User: The target is ribosomal silencing factor RsfS from Lactobacillales.

Target sequence: MTNQLNRPLMELIVKAADDRLGQDIVALEVNQLTPLADYFVIVSAKNDRQVNAIVESIAEAVEAADYTVKGIEGKDGHAWVLIDCVDVIVHVFNKEVRSHYNIEKLWNDAPLVNLTALLENDDED

Starting binder: HESPEEKKIRDEALYRLLFLLSLIIIKRYPKEEARRRAEQLLARFEAASPEVKREVLEKAEEILEQQ

In silico complex, binder last:
């Protein structure tokens, strides 16, 4: 069995981002690449207001499930916010900033998590 | 080869990524361990220019001194 101990936390975070209409949600398995976390989750928002809404949704969901939000960095800038959930690190981007930097490329050696079943909408096709 | 503009964008992305991850390290670990782990993080990203690596470390150290 590979390192799946924090998969429920990662999935909780992905669902919280999706609930606030986060776009292009990606989860990367990083436990073999860095000791910082088991997963990185990357989310796009269409504007800075939505960045804040997604960040709040994630922080509330994580704490409600008795996980820890250790810190939130970059919140004053609004365009790229990092949430430290200990075993999962979340990057929430304004869409223009994500497109500009393309940070998935910096981690292209990390396996992608298949989120298809998790992200099926209630609104079906 | 990568264009000069593409290299500039990559260096900006690496600076911000590495700086934000360094802030996590600073909050997780005691000062001496935090510096060591930040240096290990920077070593992973050989594509980051020496100037980016130096700037990330200098900013992290400024923050460590304030804590």
């Amino acid at each position: 069995m590979t390192n799946q101990l924090n998969r429920p936390l990662m999935e909780l975070i992905v669902k919280a981002a999706d609930d606030r209409l986060g776009q292009d949600i990606v989860a990367l398995e990083v436990n073999q690449l860095t000791p910082l976390a088991d997963y990185f989750v990357i989310v796009s928002a269409k504007n800075d207001r939505q960045v804040n809404a997604i960040v709040e949704s994630i922080a509330e969901a994580v704490e409600a499930a008795d996980y820890t939000v250790k810190g939130i960095e970059g919140k004053d800038g609004h365009a790229w916010v990092l949430i430290d959930c200990v075993d999962v690190i979340v990057h929430v981007f304004n869409k223009e900033v994500r497109s500009h930097y393309n940070i998935e490329k910096l981690w292209n050696d990390a396996p992608l998590v298949n989120l298809t079943a998790l992200l099926e909408n209630d609104d079906e096709d | 080869h990568e264009s000069p503009e593409e290299k500039k964008i990559r260096d900006e992305a690496l600076y911000r990524l590495l700086f934000l991850l360094s802030l996590i390290i600073i909050k997780r670990y005691p000062k001496e361990e935090a510096r060591r782990r930040a240096e290990q993080l920077l070593a992973r990203f050989e594509a980051a220019s020496p100037e980016v690596k130096r700037e990330v470390l200098e900013k992290a150290e400024e923050i460590l001194e304030q804590q």

Expert: All structures and binding effects here are computed predictions that experiments would have to confirm.

User: The first trial puts arginine in place of the binder's Leu20. What happens?

Expert: The modelled interface improves, and this design becomes the template for further substitutions. Leu20, on the binder's first helix, rests against target Glu73, Trp80 and Leu82. Arginine still lies against Trp80 and Leu82, while adding a salt bridge to Glu73 and hydrogen bonds to the backbone of Glu73 and Trp80. Its long stem and charged tip probably suit this partly greasy, partly polar patch.

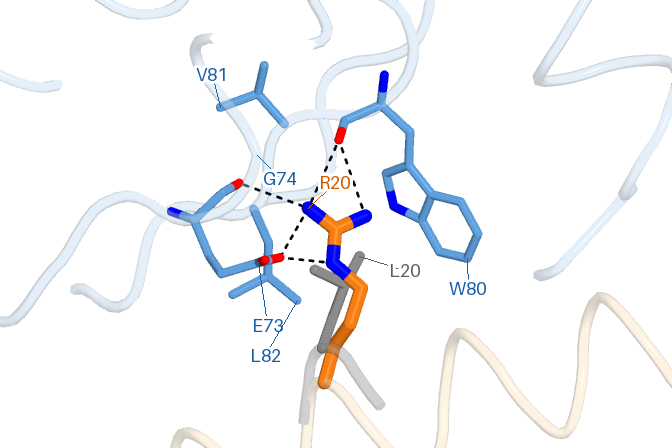
Arginine (orange) in place of Leu20 (gray), with target Glu73, Gly74, Trp80, Val81 and Leu82 (blue). Only one of the repeated predictions is pictured each time, with dashes for its possible hydrogen bonds; the text goes by what most predictions agree on, which may be fewer bonds.

User: What about methionine in place of Ile24?

Expert: The modelled interface deteriorates, so Ile24 stays. One turn further along the helix, it touches target Leu82, Asp84 and Ile89. Methionine reaches these and Leu36 too, but its flexible chain may fit less snugly than branched isoleucine.

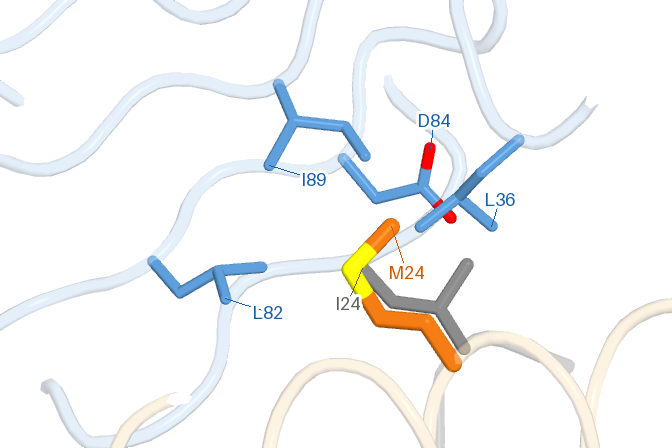
Methionine in place of Ile24, with target Leu36, Leu82, Asp84 and Ile89.

User: And glutamate in place of Ile24?

Expert: The modelled interface deteriorates sharply, and no reliable binding arrangement emerges. A negative charge is probably unwelcome between the target's hydrophobic side chains and its acidic Asp84.

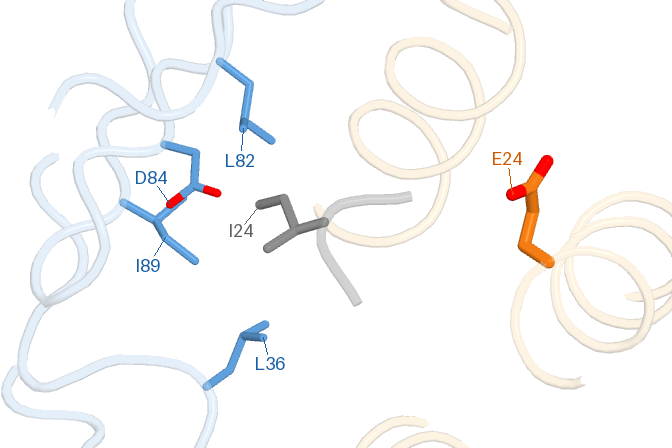
Glutamate in place of Ile24, overlaid on the template's pose, with target Leu36, Leu82, Asp84 and Ile89.

User: How does isoleucine in place of Arg28 fare?

Expert: It makes the modelled interface deteriorate greatly, leaving the binder's placement uncertain. Arg28, on the first helix, forms a salt bridge with target Asp84 and hydrogen bonds to the backbone of Leu36 and Val86. An isoleucine side chain can do neither.

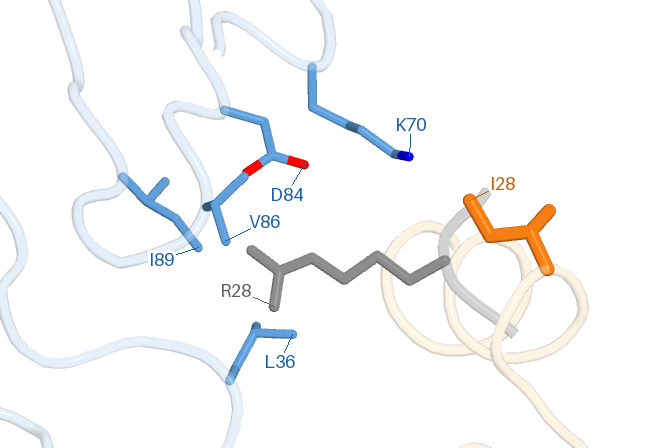
Isoleucine in place of Arg28, overlaid on the template's pose, with target Leu36, Lys70, Asp84, Val86 and Ile89.

User: What does histidine in place of Leu17 do?

Expert: The modelled interface holds about level, and the template keeps leucine. Leu17 sits against target Trp80 and Trp107, whereas histidine touches Leu106 and hydrogen bonds to Trp107. Binder Arg44 also gains contacts with target Trp107 and Asp109, so gains and losses may cancel.

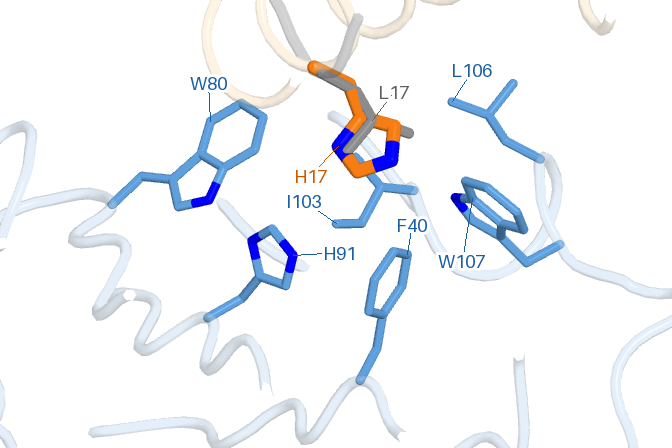
Histidine in place of Leu17, with target Phe40, Trp80, His91, Ile103, Leu106 and Trp107.

User: Suppose a trial combines serine in place of Ala13, valine in place of Ile25 and glutamate in place of Arg37?

Expert: The modelled interface deteriorates severely, with no dependable pose. In the template, Ala13 meets target Tyr101, Ile25 meets target Leu36, and Arg37, on the second helix, grazes target Pro35. Poorer hydrophobic packing is plausible, but no single substitution can be blamed.

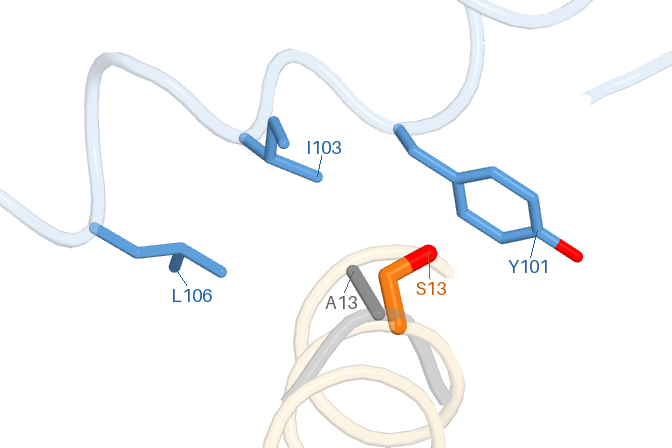
Serine in place of Ala13, overlaid on the template's pose, with target Tyr101, Ile103 and Leu106.

User: What about isoleucine in place of Arg20?

Expert: The modelled interface deteriorates badly, and the binder cannot be placed with confidence. Isoleucine cannot reproduce arginine's polar bonds to target Glu73 and Trp80. Since the starting leucine does dock, isoleucine's branching close to the backbone may be a further handicap.

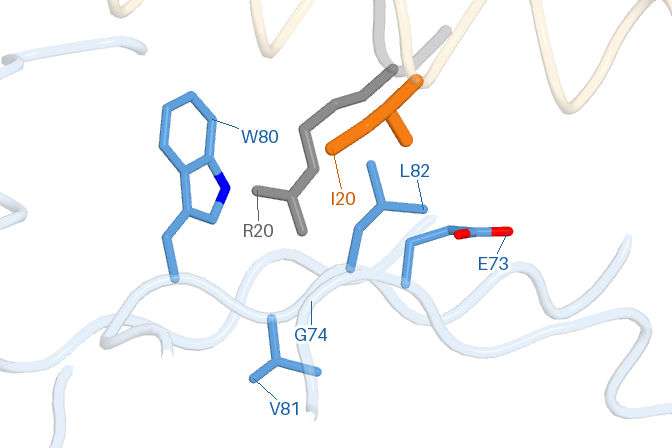
Isoleucine in place of Arg20, with target Glu73, Gly74, Trp80, Val81 and Leu82.

User: And alanine in place of Arg16, aspartate in place of Leu17 and leucine in place of Arg20?

Expert: Together they make the modelled interface deteriorate. Ala16 still touches target Trp80 but loses Tyr101, as does binder Glu12. Asp17 hydrogen bonds to target Trp107, yet brings a charge against Trp80, Ile103 and Leu106. Leu20 gives up arginine's polar bonds, reversing the earlier gain, which probably explains part of the decline.

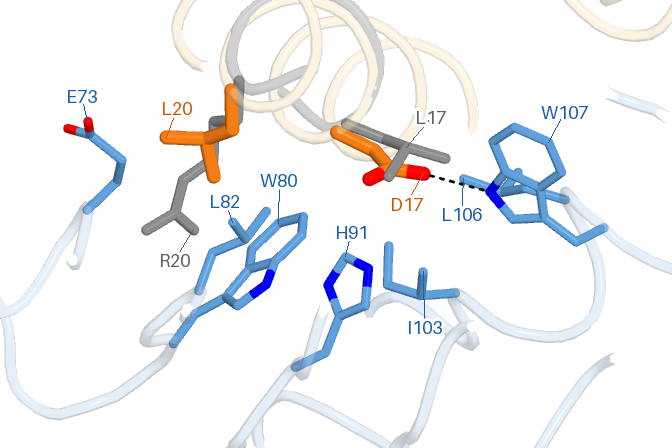
Aspartate in place of Leu17 and leucine in place of Arg20, with target Glu73, Trp80, Leu82, His91, Ile103, Leu106 and Trp107.

User: What comes of proline in place of Arg16?

Expert: The modelled interface deteriorates steeply, leaving no trustworthy pose. Arg16 lies against target Trp80 and Tyr101 and hydrogen bonds to the latter. Proline lacks a backbone amide hydrogen and probably distorts the helix that carries most of the contacts.

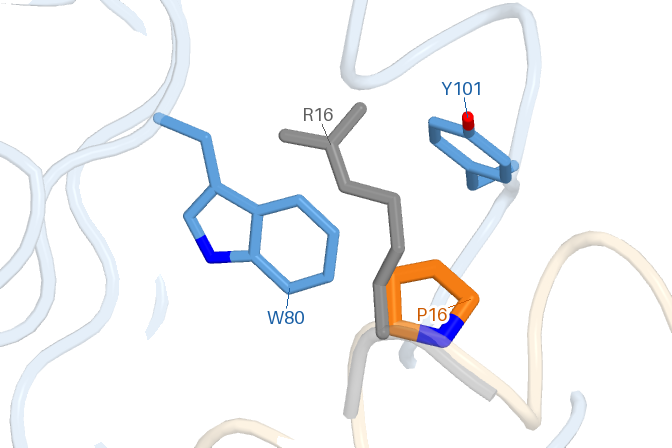
Proline in place of Arg16, with target Trp80 and Tyr101.

User: And leucine in place of Arg16?

Expert: The modelled interface improves, and Leu16 joins Arg20 in the template. Leucine loses the hydrogen bond but stays against target Trp80 and Tyr101. These aromatic rings seem well served by an uncharged side chain that also favors a helix.

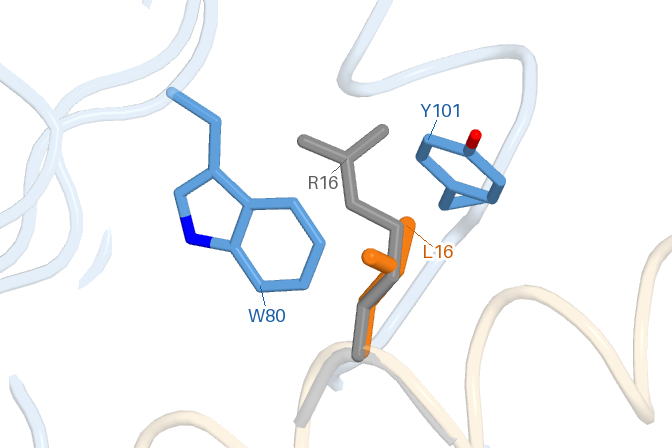
Leucine in place of Arg16, with target Trp80 and Tyr101.

User: How about methionine in place of Phe19?

Expert: Here the modelled interface deteriorates, so Phe19 remains. Neither side chain touches the target consistently. Binder Leu21 gains target Trp107 while binder Leu17 loses target Leu106, but these shifts do not clearly explain the result.

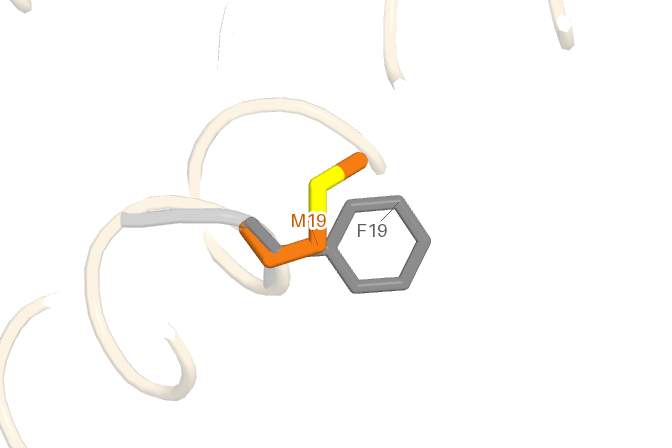
Methionine in place of Phe19, with no target residue near enough to draw.

User: What happens with phenylalanine in place of Arg37, isoleucine in place of Ala38 and alanine in place of Leu42?

Expert: The modelled interface improves greatly, and all three enter the template. None of the old residues, all on the second helix, has a lasting target contact. Phe37 now rests on target Pro35, a favorable pairing of rings, while Ile38 and Ala42 stay off the interface.

On the first helix, Arg10, Leu17 and Leu21 pick up target Leu106, Trp80 and Ile89 respectively, although binder Arg44 loses its hydrogen bond to the backbone of target Leu33. The helices may settle differently, but the trial cannot apportion credit.

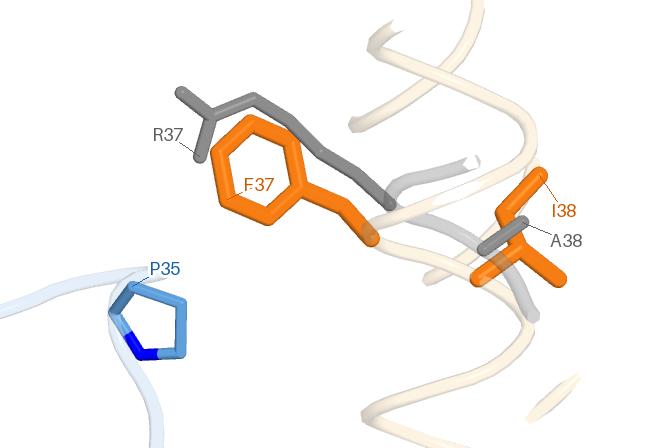
Phenylalanine in place of Arg37 and isoleucine in place of Ala38, with target Pro35.

User: What does valine in place of Leu41 do?

Expert: The modelled interface deteriorates sharply. Leu41 reaches from the second helix to target Leu36, whereas valine only brushes Thr34. Binder Leu17, Leu21 and Arg44 also lose packing contacts, suggesting that leucine's reach helps seat both helices.

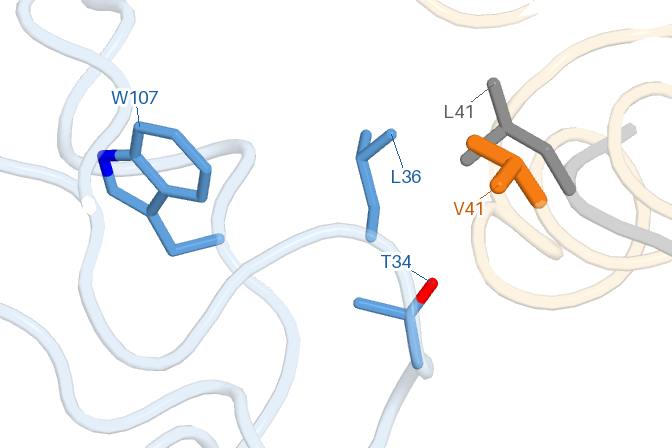
Valine in place of Leu41, with target Thr34, Leu36 and Trp107.

User: And arginine in place of Lys53?

Expert: The modelled interface is essentially unchanged, and the template keeps lysine. Binder Arg20 gains some packing against target Trp80, but the substitution itself preserves the charge at a third-helix position with no persistent target contact.

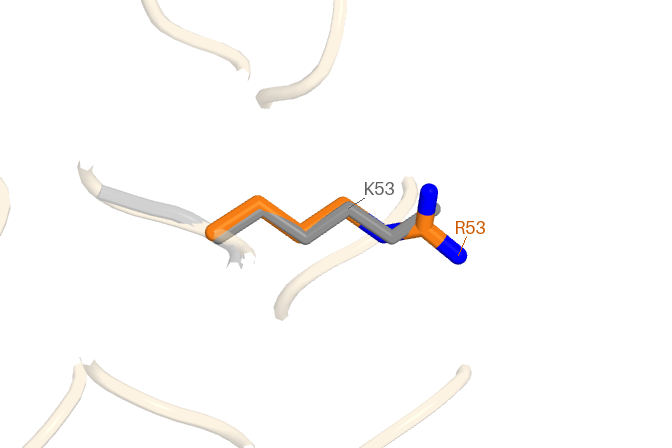
Arginine in place of Lys53, with no target residue near enough to draw.

User: What about alanine in place of Arg28?

Expert: With alanine, the modelled interface deteriorates greatly. The salt bridge to target Asp84 and the backbone hydrogen bonds to Leu36 and Val86 vanish, leaving a glancing contact with Lys70. Binder Arg10 and Leu17 also lose target Leu106, so Arg28 may anchor the whole helix.

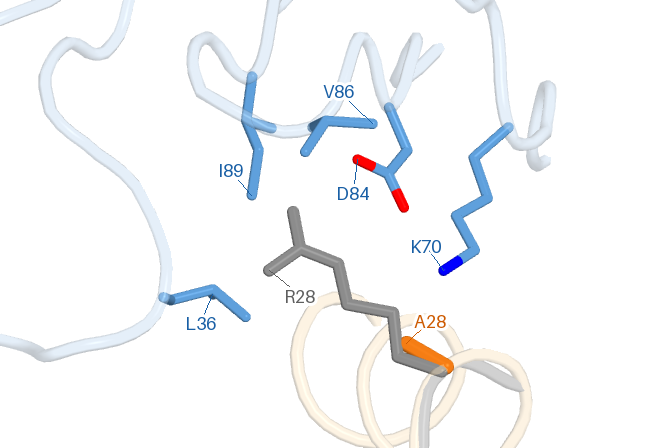
Alanine in place of Arg28, with target Leu36, Lys70, Asp84, Val86 and Ile89.

User: How do phenylalanine in place of Ile9, histidine in place of Ile24 and leucine in place of Arg28 fare together?

Expert: The modelled interface deteriorates severely, and no convincing complex is predicted. The substitutions alter the packing partners of target His100 and of the Leu82 and Ile89 patch, and remove Arg28's polar bonds. That loss alone might suffice, judging by the single substitutions there.

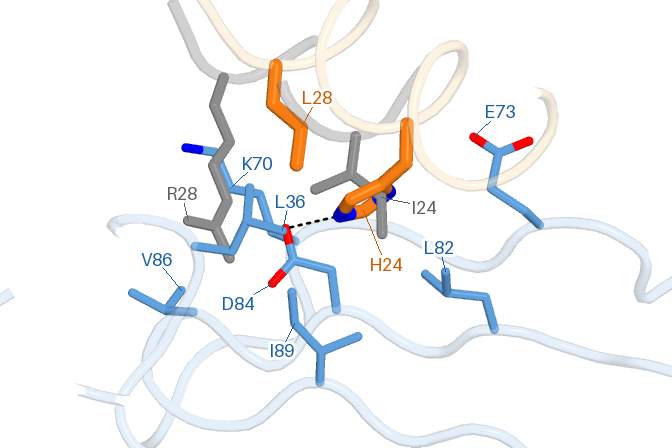
Histidine in place of Ile24 and leucine in place of Arg28, with target Leu36, Lys70, Glu73, Leu82, Asp84, Val86 and Ile89.

User: What about tryptophan in place of Arg20?

Expert: The modelled interface deteriorates. Tryptophan spreads over target Glu73, Gly74, Trp80 and Leu82, but lacks arginine's hydrogen bonds to the backbone of Glu73 and Trp80. Broader packing apparently does not replace them.

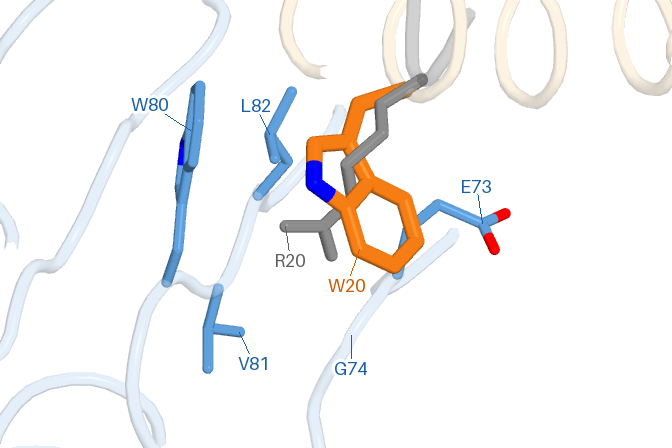
Tryptophan in place of Arg20, with target Glu73, Gly74, Trp80, Val81 and Leu82.

User: And tyrosine in place of Leu21?

Expert: That substitution makes the modelled interface deteriorate. Leu21 nestles against target Leu36, Phe40 and Ile89. Tyrosine trades Ile89 for Leu82, Trp107 and His91, hydrogen bonding to the histidine. However, binder Leu17 loses target Leu106 and binder Leu41 loses target Leu36, so the larger ring may displace its neighbors.

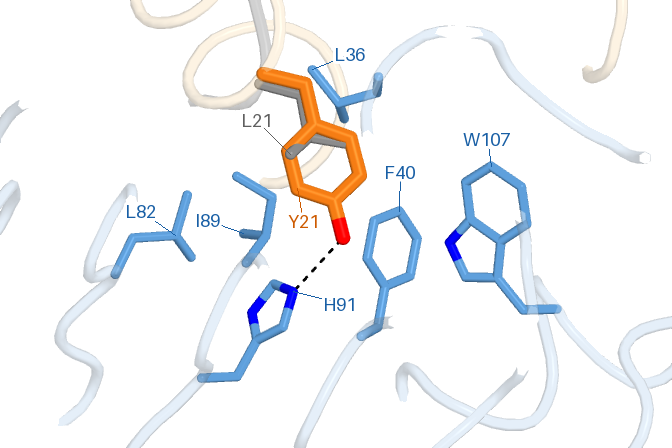
Tyrosine in place of Leu21, with target Leu36, Phe40, Leu82, Ile89, His91 and Trp107.

User: What happens with valine in place of Glu12, tyrosine in place of Leu16 and isoleucine in place of Arg28?

Expert: The modelled interface deteriorates drastically, and the pose is unresolved. Valine cannot make Glu12's hydrogen bond to target Tyr101, and tyrosine adds bulk beside target Trp80 and Tyr101. Their effects are unclear, because Ile28 alone causes a similar collapse in an earlier template.

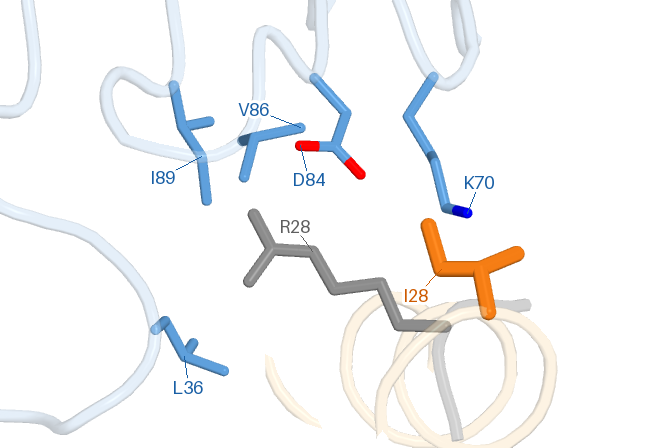
Isoleucine in place of Arg28, overlaid on the template's pose, with target Leu36, Lys70, Asp84, Val86 and Ile89.

User: Which design is best overall?

Expert: It is the template carrying Leu16, Arg20, Phe37, Ile38 and Ala42. Its modelled interface improves greatly on the starting one and is predicted with confidence.

Final binder: HESPEEKKIRDEALYLLLFRLSLIIIKRYPKEEARRFIEQLAARFEAASPEVKREVLEKAEEILEQQ

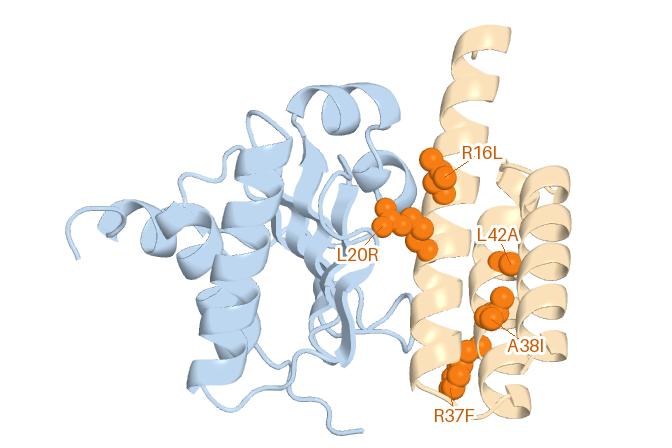
The final complex, with the target pale blue, the binder pale orange and the substituted side chains as orange spheres.

User: What does this target want from a binder?

Expert: The predictions favor a hydrophobic helix face secured by arginines. Binder Arg28 pairs with target Asp84 and bonds to the backbone of Leu36 and Val86, while binder Arg20 bonds to the backbone of target Glu73 and Trp80.

Around them, medium-sized aliphatic side chains do well: Leu16 against target Trp80 and Tyr101, Leu21 against target Leu36, Phe40 and Ile89, Ile24 against target Leu82 and Ile89, and Leu41 against target Leu36. Binder position 17 accepts leucine or histidine. Phe37, against target Pro35, is favored as a set with Ile38 and Ala42.

The predictions argue against replacing either arginine, putting proline at 16 or a negative charge at 24, and shortening Leu41. Tryptophan at 20, tyrosine at 21 and methionine at 24 all touch more of the target yet fare worse, so fit appears to matter more than added contact.